# Reading a nanobody's grip on an ASCH domain

One loop glutamate gives this site its character: an acidic side chain set among greasy neighbours, so that a binder has to satisfy charge and hydrophobic surface side by side. It belongs to an ASCH domain-containing protein from Bacteria, the target throughout.

Target sequence: MKALSVVTHAGELICSGKKTLEIRRWLPEEIPLIDLAIVQNQHRLSMERPTDEEGMVVAVVDVCCVREWDREDAESACSQWDSGWYAWELENIRVVRGKFKAPAKRRIYSIDIDYETLSFTEHYQKK

Starting nanobody sequence: QVQLVESGGGLVQPGRSLRLSCAASGYIFRVISMAWYRQAPGKQRELVASISAGGSTNYADSVKGRFTISRDNGKNTVYLQMNSLKPEDTAVYYCNVGRGTYWGQGTQVTVSS

This is the structural model for those sequences.
């Protein structure tokens, strides 16, 4: 599967349905991103530590829209607005049953997980 | 907010041509893969053609050599050029960004003598 890592607690906000926008300064090479695994960092990623082997797979999402972020999005992003960022709309949010450890990495990356082995507790659609 | 608007459908005789347009708004269009689907009465919606952000194209076997998908990133628009139209091409045509997420209203294409 393809994966995107999120900062500590952002994965929890996604799983609760509160966070429906992911904010990045960069664009994916192509959308739609279907069945994108969300990996929450357990430790902060840095240049010295670009991988977190203690990451947690918490959700699977689709990204079918990327747009410029605006001030009205601050609540859905669960973040303070700043100019020059892109909003990635998270939709079809599927919360993973029995969340499990996997490496968290920068950008969009491949993880060794078969979608068909996953089960889900919750399902949120974009409002 | 995202929006997809199809246009260019109509009633035409067999062997004629139509050009469909799909205008997209609310997207960073240059990174989007776009597709045309069609649905005839009583049938499932089927993929007709797709174009990647990089311009790579794919076609259903039933339309290869007759239909051409293209994009204009300056106009946020995807086109479907339909040549040598046949009665079996009769359907509502839809454009889409991703599976099961955003569908336009569609444009009717009717090919009849």
């Amino acid at each position: 599967m393809k994966a995107l890592s999120v900062v500590t607690h952002a994965g929890e906000l996604i799983c609760s349905g509160k966070k429906t926008l992911e904010i990045r300064r960069w664009l994916p090479e192509e959308i739609p991103l279907i069945d994108l695994a969300i990996v929450q960092n357990q430790h902060r990623l840095s240049m010295e530590r670009p991988t977190d082997e203690e990451g947690m797979v918490v959700a699977v999402v689709d990204v079918c829209c990327v747009r410029e972020w605006d001030r009205e999005d601050a609540e859905s992003a669960c973040s303070q607005w700043d100019s020059g960022w892109y909003a990635w709309e998270l939709e079809n949010i599927r919360v993973v049953r029995g969340k499990f450890k996997a490496p968290a990495k920068r950008r969009i990356y491949s993880i060794d997980i078969d979608y068909e082995t996953l089960s889900f507790t919750e399902h949120y659609q974009k409002k | 907010q995202v929006q997809l608007v199809e246009s260019g459908g109509g009633l035409v005789q067999p062997g004629r041509s139509l050009r469909l347009s799909c205008a997209a708004s609310g997207y960073i269009f240059r990174v989007i893969s776009m597709a045309w689907y069609r649905q005839a009465p009583g049938k499932q919606r089927e993929l007709v053609a797709s174009i990647s952000a990089g311009g790579s194209t794919n076609y259903a076997d039933s339309v290869k050599g007759r239909f051409t998908i293209s994009r204009d990133n300056g106009k946020n628009t995807v086109y479907l050029q339909m040549n040598s139209l046949k009665p079996e091409d009769t359907a509502v045509y839809y454009c889409n960004v991703g599976r099961g997420t955003y569908w336009g209203q569609g444009t009717q294409v009717t090919v009849s003598s």

That glutamate is the target's E30. Around it lie the target's I31 and P32 on the same loop, L27 just before, C65 on another loop, and V66, R67 and Y86 on strands. No binding was measured for anything below: structures and outcomes alike are computed.

The starting nanobody leans mostly on CDR1. Its I28 nestles against the target's L27, V66, R67 and Y86, and shares a backbone hydrogen bond with V66. Its V31 and S33 each pair backbone to backbone with the target's I31, while I32 covers that residue's side. In CDR2, A53 touches E30 and hydrogen-bonds to it through its own backbone. Y27 and the framework residue V2 rest on C65. In each round, edits are made to the incumbent, the best design so far.

## CDR1 and CDR2 around the E30 loop

Round 1. Would S33V and S52Y together strengthen how the binder grips the target?

Prediction: No, binding stays roughly where it was, and the incumbent stands. In CDR1, V33 keeps the backbone pairing with the target's I31 and the contact with E30, and adds P32. In CDR2, Y52 now lies against E30, which S52 only grazed. The added contact may be offset by placing greasier side chains beside a charged glutamate.

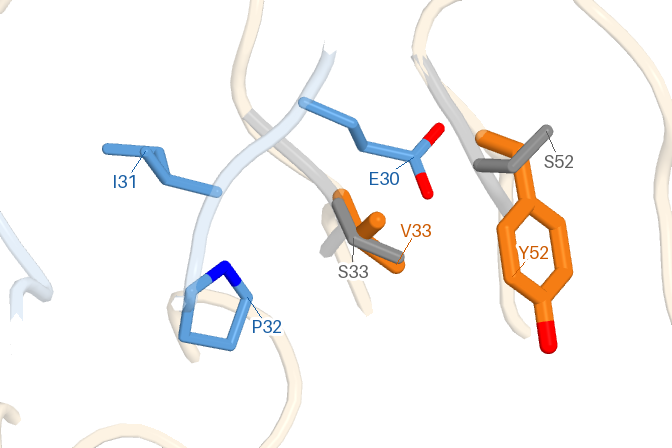
S33V and S52Y beside the target's E30, I31 and P32, with the old side chains gray, the new ones orange and the target's residues blue. Each close-up shows one of several predicted models, with close polar atoms joined by dashes; the text counts only contacts that most of the models share.

Round 2. True or false: I32E, S33F and A53K would cost the binder some of its binding to the target.

Prediction: True, and the loss is large; the incumbent stays. I32 had covered the target's I31, S33 had paired with that residue's backbone, and A53 had held E30. With all three changed, the model settles on no reliable pose, so the new contacts can't be read. One likely problem is E32, which puts a charge where a greasy side chain met I31. K53 could in principle attract E30, but any such benefit doesn't rescue the set.

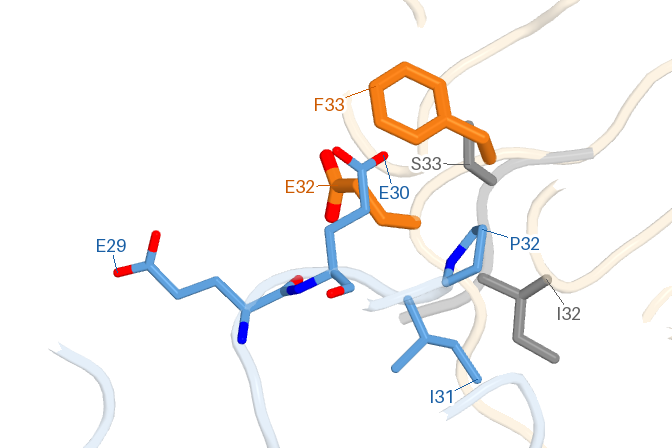
I32E and S33F, laid onto the earlier design's pose, near the target's E29, E30, I31 and P32.

Round 3. Are V31G, I32L and T101F tolerated without loss of affinity?

Prediction: No, affinity is lost, and the incumbent is kept. V31 had rested on the target's L27 and paired with the backbone of I31; I32 had covered I31; T101, in CDR3, only brushed E91. The variant's pose is too uncertain to show what replaces these. G31 has no side chain to offer L27, a plausible part of the cost, though the three edits can't be separated.

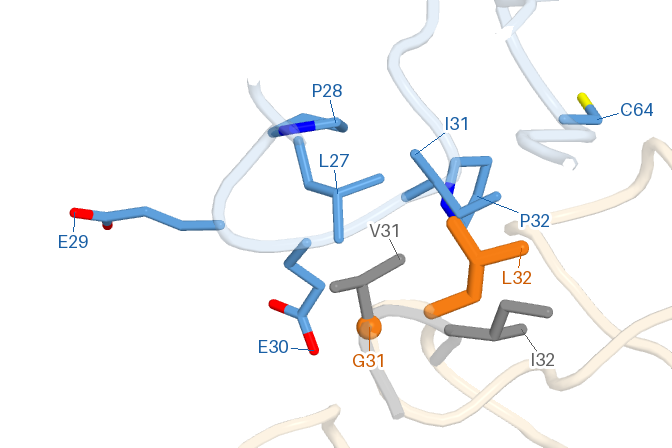
V31G and I32L, laid onto the earlier design's pose, with the target's L27 to P32 and C64.

Round 4. I'm tempted to drop the set I32L, M34V and A53S from the panel. Would that mean missing a better binder?

Prediction: No, drop it; binding declines by a wide margin, and the incumbent holds. I32 and A53 had met the target's I31 and E30, while M34 had no steady contact with the target. Again the modelled pose is unreliable. Leucine is as greasy as isoleucine but branches differently, so shape may matter at position 32. The contacts can't say which edit does the damage.

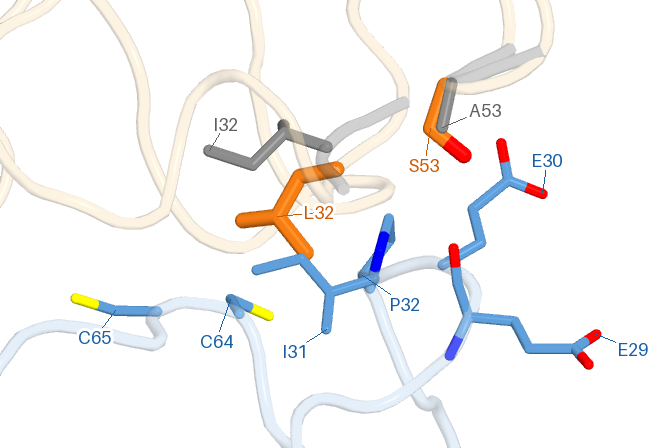
I32L and A53S, laid onto the earlier design's pose, beside the target's E29 to P32, C64 and C65.

Round 5. Would S33T and Y102E strengthen how the binder grips the target?

Prediction: No, together they weaken the grip, so the incumbent remains. On paper T33 looks generous: it keeps the backbone pairing with the target's I31, adds a side-chain hydrogen bond to that backbone, and hydrogen-bonds to E30. In CDR3, position 102 has no steady contact before or after. The one listed loss is V2's contact with the target's C65. These contacts don't really explain the decline; they do show that extra hydrogen bonds need not mean better predicted binding.

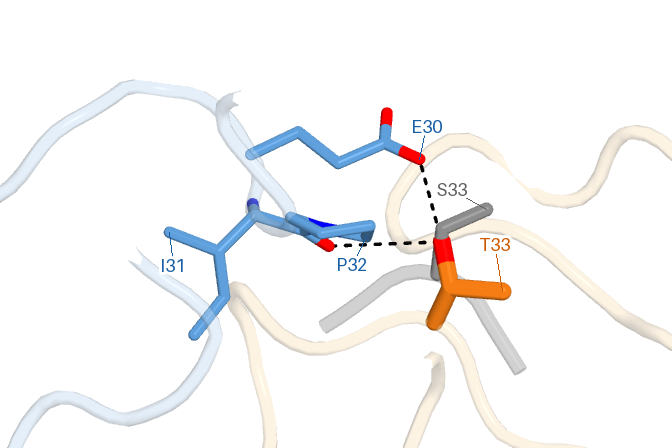
S33T next to the target's E30, I31 and P32.

## The start of CDR1, against the V66 strand

Round 6. True or false: I28T, T101H and Y102F would cost the binder some of its binding to the target.

Prediction: True, much of it is lost, and the incumbent stays. I28 had filled the space between the target's L27, V66, R67 and Y86; the two CDR3 residues had little or no hold on the target. No dependable pose emerges for the variant. Threonine is smaller and more polar than isoleucine, a poorer match for this largely greasy patch, though the CDR3 edits may share the blame.

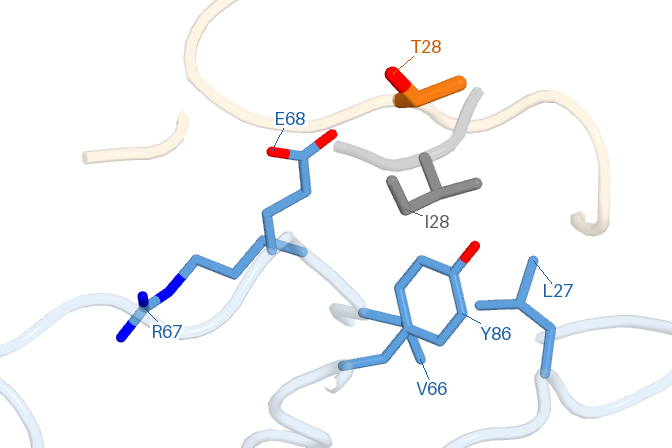
I28T, laid onto the earlier design's pose, among the target's L27, V66, R67, E68 and Y86.

Round 7. Are Y27F and S33Q tolerated without loss of affinity?

Prediction: Yes, and affinity even improves; this pair becomes the incumbent. F27 keeps the target's C65 and adds R67. Q33 keeps its backbone pairing with I31 but shifts from E30 to P32. Elsewhere I32 and Y102 reach C65, and Y102 also meets E89, while V2 lets go of C65 and A53 loses its backbone hydrogen bond to E30. Removing tyrosine's hydroxyl may suit the contact with C65, but the two edits arrive together and neither can claim the gain.

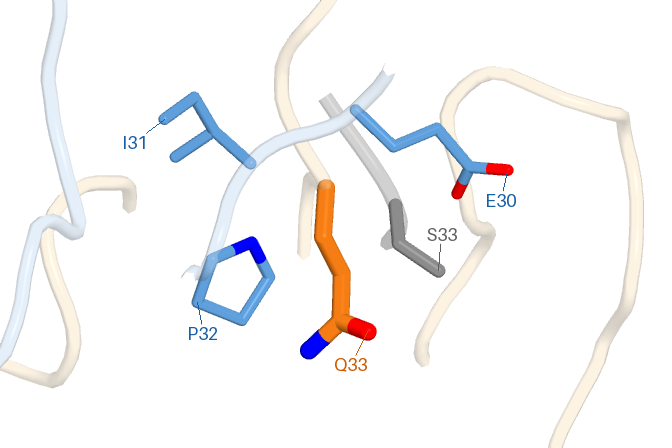
S33Q by the target's E30, I31 and P32.

Round 8. I'm tempted to drop I28T with G54A from the panel. Would that mean missing a better binder?

Prediction: No, drop the pair; binding falls sharply, and the incumbent is unchanged. I28 still held the same greasy patch and its backbone bond to the target's V66, whereas G54, in CDR2, merely skimmed E30. The variant yields no trustworthy pose. I28T has now appeared with two different sets of companions, with a heavy predicted loss each time. That fits the idea that threonine covers too little greasy surface here, without proving it.

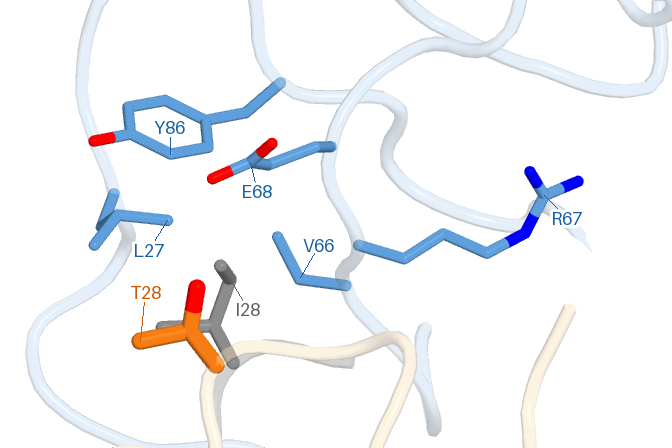
I28T, laid onto the earlier design's pose, with the target's L27, V66, R67, E68 and Y86.

## CDR2 over E30

Round 9. Would I32L, Q33S and A53S strengthen how the binder grips the target?

Prediction: No, they weaken the grip, and the incumbent stands. L32 keeps the target's I31 but loses C65. S33 returns to E30 and gives up P32, still paired with I31's backbone. S53 gains both a backbone and a further hydrogen bond to E30. The reduced greasy contact at C65 may outweigh that polar gain, but three edits are entangled.

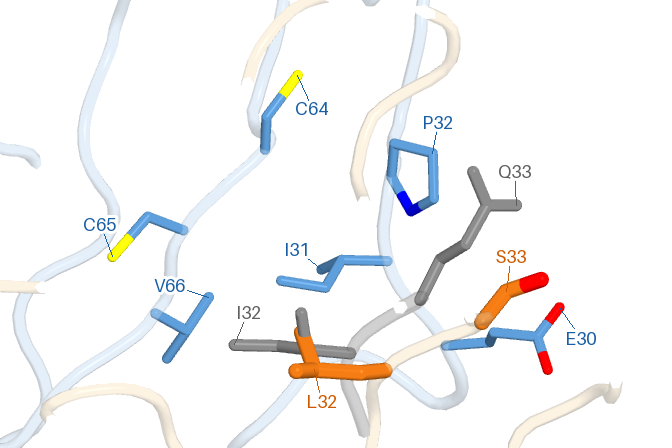
I32L and Q33S around the target's E30, I31, P32, C64, C65 and V66.

Round 10. True or false: S52Y and A53Y would cost the binder some of its binding to the target.

Prediction: True, a great deal is lost, and the incumbent stays. Y52 settles against the target's E30, and Y53 replaces A53's side-chain contact there with a backbone hydrogen bond. The contacts alone look passable, so they don't account for so large a drop. Two bulky rings side by side may crowd the glutamate. S52Y came through round 1 almost neutrally, which casts some suspicion on A53Y, though the surrounding design was different.

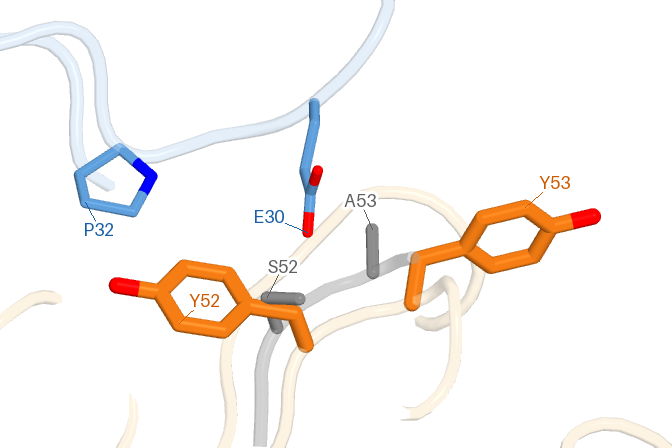
S52Y and A53Y beside the target's E30 and P32.

Round 11. Are V31I, S52D and G54D tolerated without loss of affinity?

Prediction: Yes, tolerated with affinity about unchanged, so the incumbent isn't replaced. I31 in the binder spreads over the target's L27, P28, E29, I31 and V66 and keeps its backbone pairing. Against this, D54 brings a negative charge close to the target's E30, and A53 loses its contact there; D52 still only grazes E30. Added greasy contact and like-charge repulsion may roughly cancel.

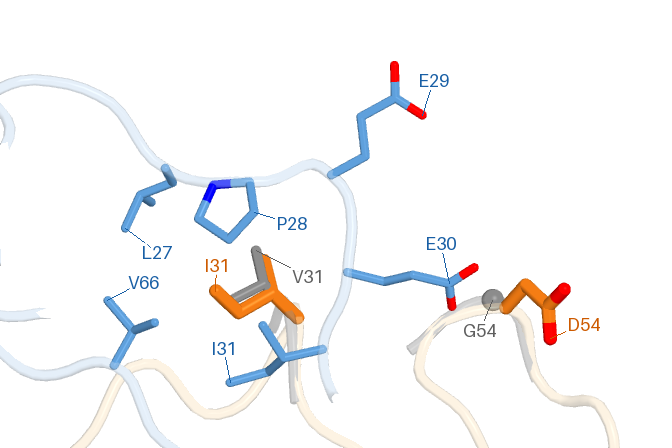
V31I and G54D near the target's L27 to I31 and V66.

Round 12. I'm tempted to drop A53I, S56D and N58D from the panel. Would that mean missing a better binder?

Prediction: Yes, keep the set; it binds better and becomes the incumbent. I53 stays against the target's E30 and regains a backbone hydrogen bond to it. D56 and D58, further along CDR2, have no steady contact with the target, like the residues they replace. R99 in CDR3 loses its touch on I34. Isoleucine's larger greasy surface may help at position 53, but the contribution of the two aspartates is unknown.

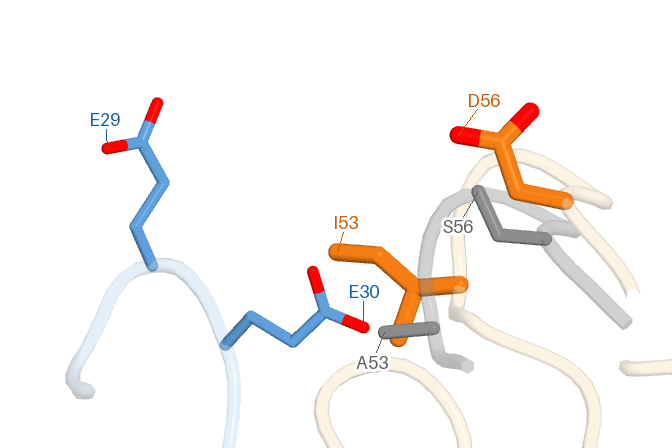
A53I and S56D with the target's E29 and E30.

## Where CDR3 meets the P32 and C65 loops

Round 13. Would V31A and G98Y strengthen how the binder grips the target?

Prediction: No, they weaken the grip severely, and the incumbent holds. A31 keeps the backbone pairing with the target's I31. In CDR3, Y98 takes up a place against P32, just as R99 loses its own. Putting a large ring where glycine had been may push R99 aside, although the trimmed valine could also contribute.

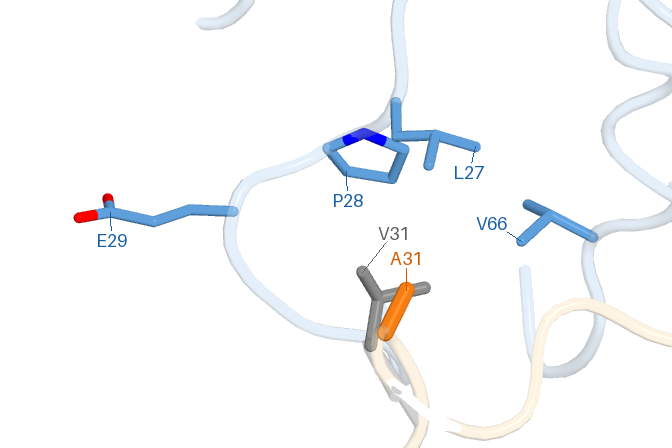
V31A by the target's L27, P28, E29 and V66.

Round 14. True or false: I32L and I53S would cost the binder some of its binding to the target.

Prediction: True, heavily, and the incumbent stays. L32 keeps the target's I31 and drops C65. S53 holds E30 by contact, by its backbone and by an additional hydrogen bond, while V31 regains L27. The polar gain at E30 evidently doesn't compensate in the model; lost greasy surface at 32 and 53 is the likelier cost, with the shares unknown.

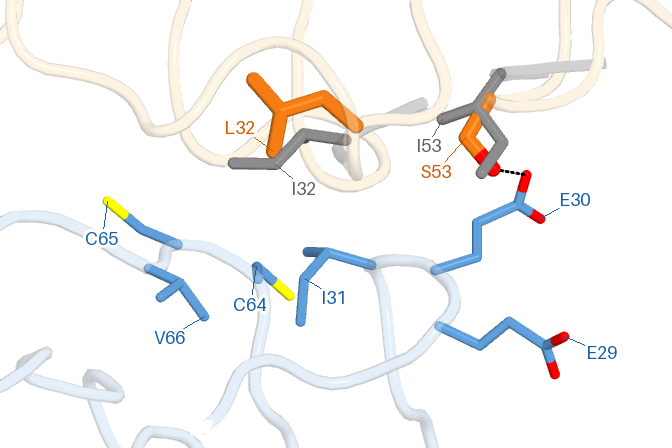
I32L and I53S among the target's E29, E30, I31, C64, C65 and V66.

Round 15. Are V97A and R99F tolerated without loss of affinity?

Prediction: No, much affinity is lost, and the incumbent remains. R99 had lain against the target's P32, and V97 had just grazed C64. No firm pose is found for the variant. R99F removes a positive charge from a binder facing several glutamates, which may hurt, but V97A is changed at the same time.

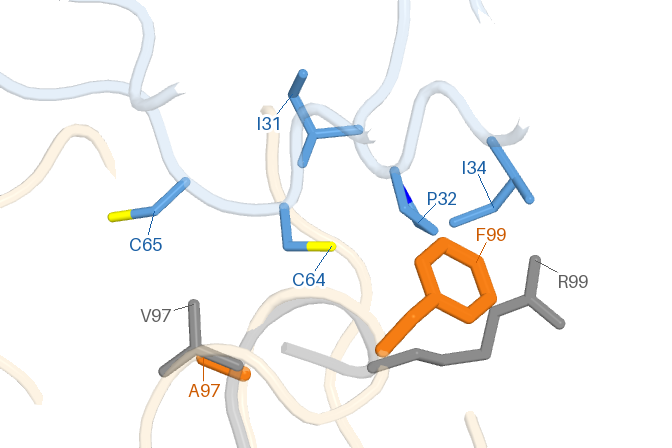
V97A and R99F, laid onto the earlier design's pose, with the target's I31, P32, I34, C64 and C65.

Round 16. I'm tempted to drop G26T, F27L and Y102I from the panel. Would that mean missing a better binder?

Prediction: No, drop the set; binding declines steeply, and the incumbent is retained. Y102 had rested on the target's C65 and E89 and hydrogen-bonded to E89; F27 had covered C65; G26 barely met R67. The new arrangement can't be modelled with confidence. Isoleucine's side chain can't hydrogen-bond to E89, one plausible cost among three edits.

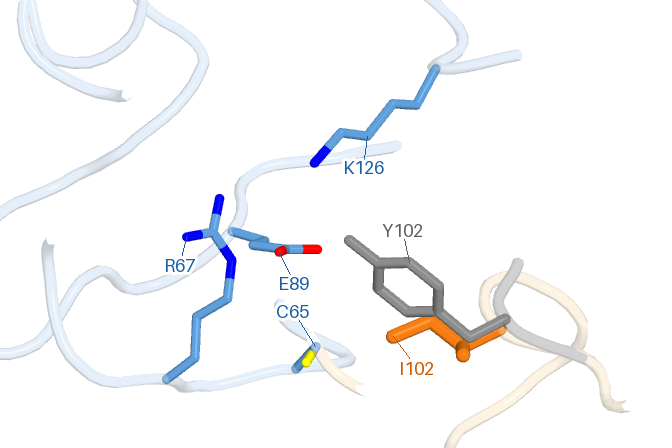
Y102I, laid onto the earlier design's pose, near the target's C65, R67, E89 and K126.

## The centre of CDR1, over I31

Round 17. Would I32F and Q33H strengthen how the binder grips the target?

Prediction: No, they weaken the grip greatly, and the incumbent stands. I32 had covered the target's I31 and C65, and Q33 had paired with I31's backbone while touching P32. The altered pair gives no pose worth reading. Phenylalanine may simply be too bulky here, though Q33H can't be cleared.

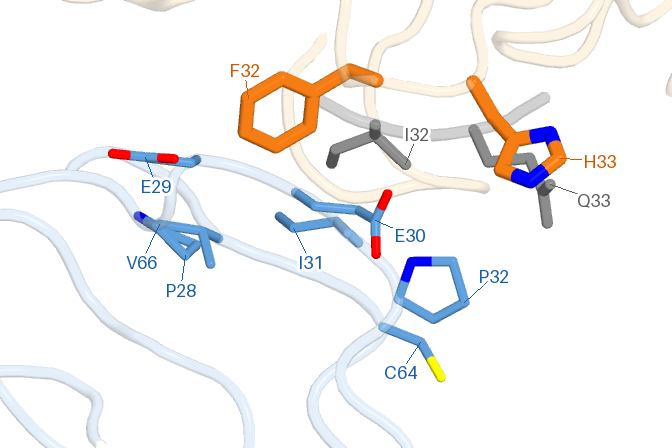
I32F and Q33H around the target's P28 to P32, C64 and V66.

Round 18. True or false: R30S and I32A would cost the binder some of its binding to the target.

Prediction: False; it gains binding, and the pair becomes the incumbent. A32 keeps the target's I31 but releases C65. S30 has no steady contact, where R30 had only skimmed L27, and V31 now rests on L27. The smaller alanine may leave room for that shift, but the two edits aren't separated.

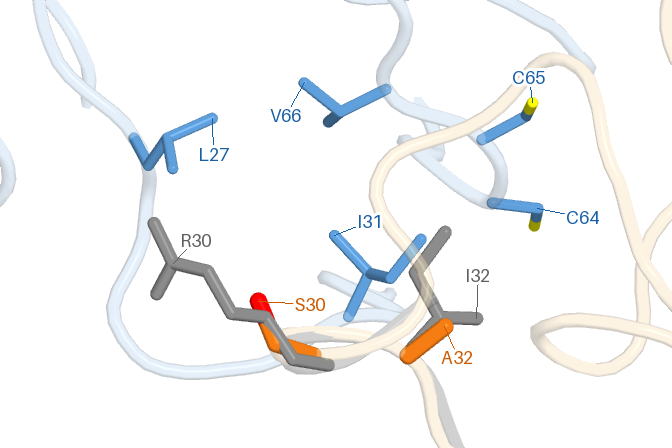
R30S and I32A with the target's L27, I31, C64, C65 and V66.

## What this target wants from a binder

The incumbent after round 18 is the best design overall, predicted to bind far better than the start. It carries Y27F, R30S, I32A, S33Q, A53I, S56D and N58D.

Final nanobody sequence: QVQLVESGGGLVQPGRSLRLSCAASGFIFSVAQMAWYRQAPGKQRELVASISIGGDTDYADSVKGRFTISRDNGKNTVYLQMNSLKPEDTAVYYCNVGRGTYWGQGTQVTVSS

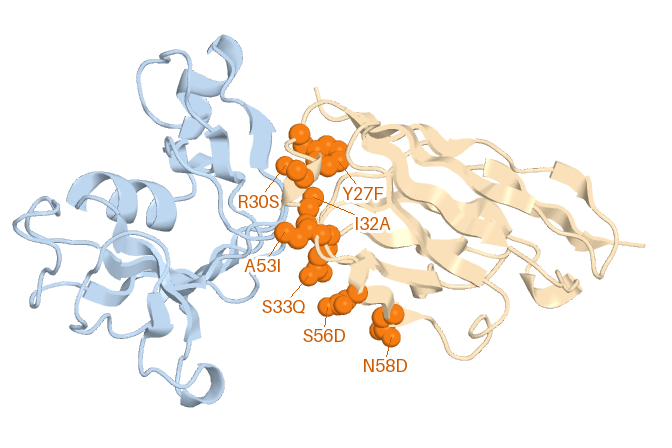
The whole final complex, target pale blue and binder pale orange, with the side chains that differ from the start as orange spheres.

The predictions favor a greasy CDR1 laid along the target's L27, I31 and V66. Position 28 wants isoleucine; threonine fails in both sets that include it. Position 31 does well with valine, and isoleucine is tolerated, while glycine and alanine appear only in losing sets. Position 32 favors a small, nonpolar alanine. Glutamate, leucine and phenylalanine there all sit in losing sets, though never alone.

At position 33, glutamine beside the target's P32 is favored, valine looks neutral, and threonine's extra hydrogen bonds bring no visible benefit. At 27, phenylalanine over C65 is the favored aromatic.

Over E30, position 53 favors isoleucine. Serine, lysine and tyrosine belong only to losing sets, even where serine adds hydrogen bonds. Avoid counting on polar contacts alone here, and be wary of acidic side chains close to E30.

In CDR3, the predictions favor keeping R99 against P32 and Y102 against C65 and E89, and leaving G98 small. Most of these edits travelled in company, so each preference is a lead worth testing singly.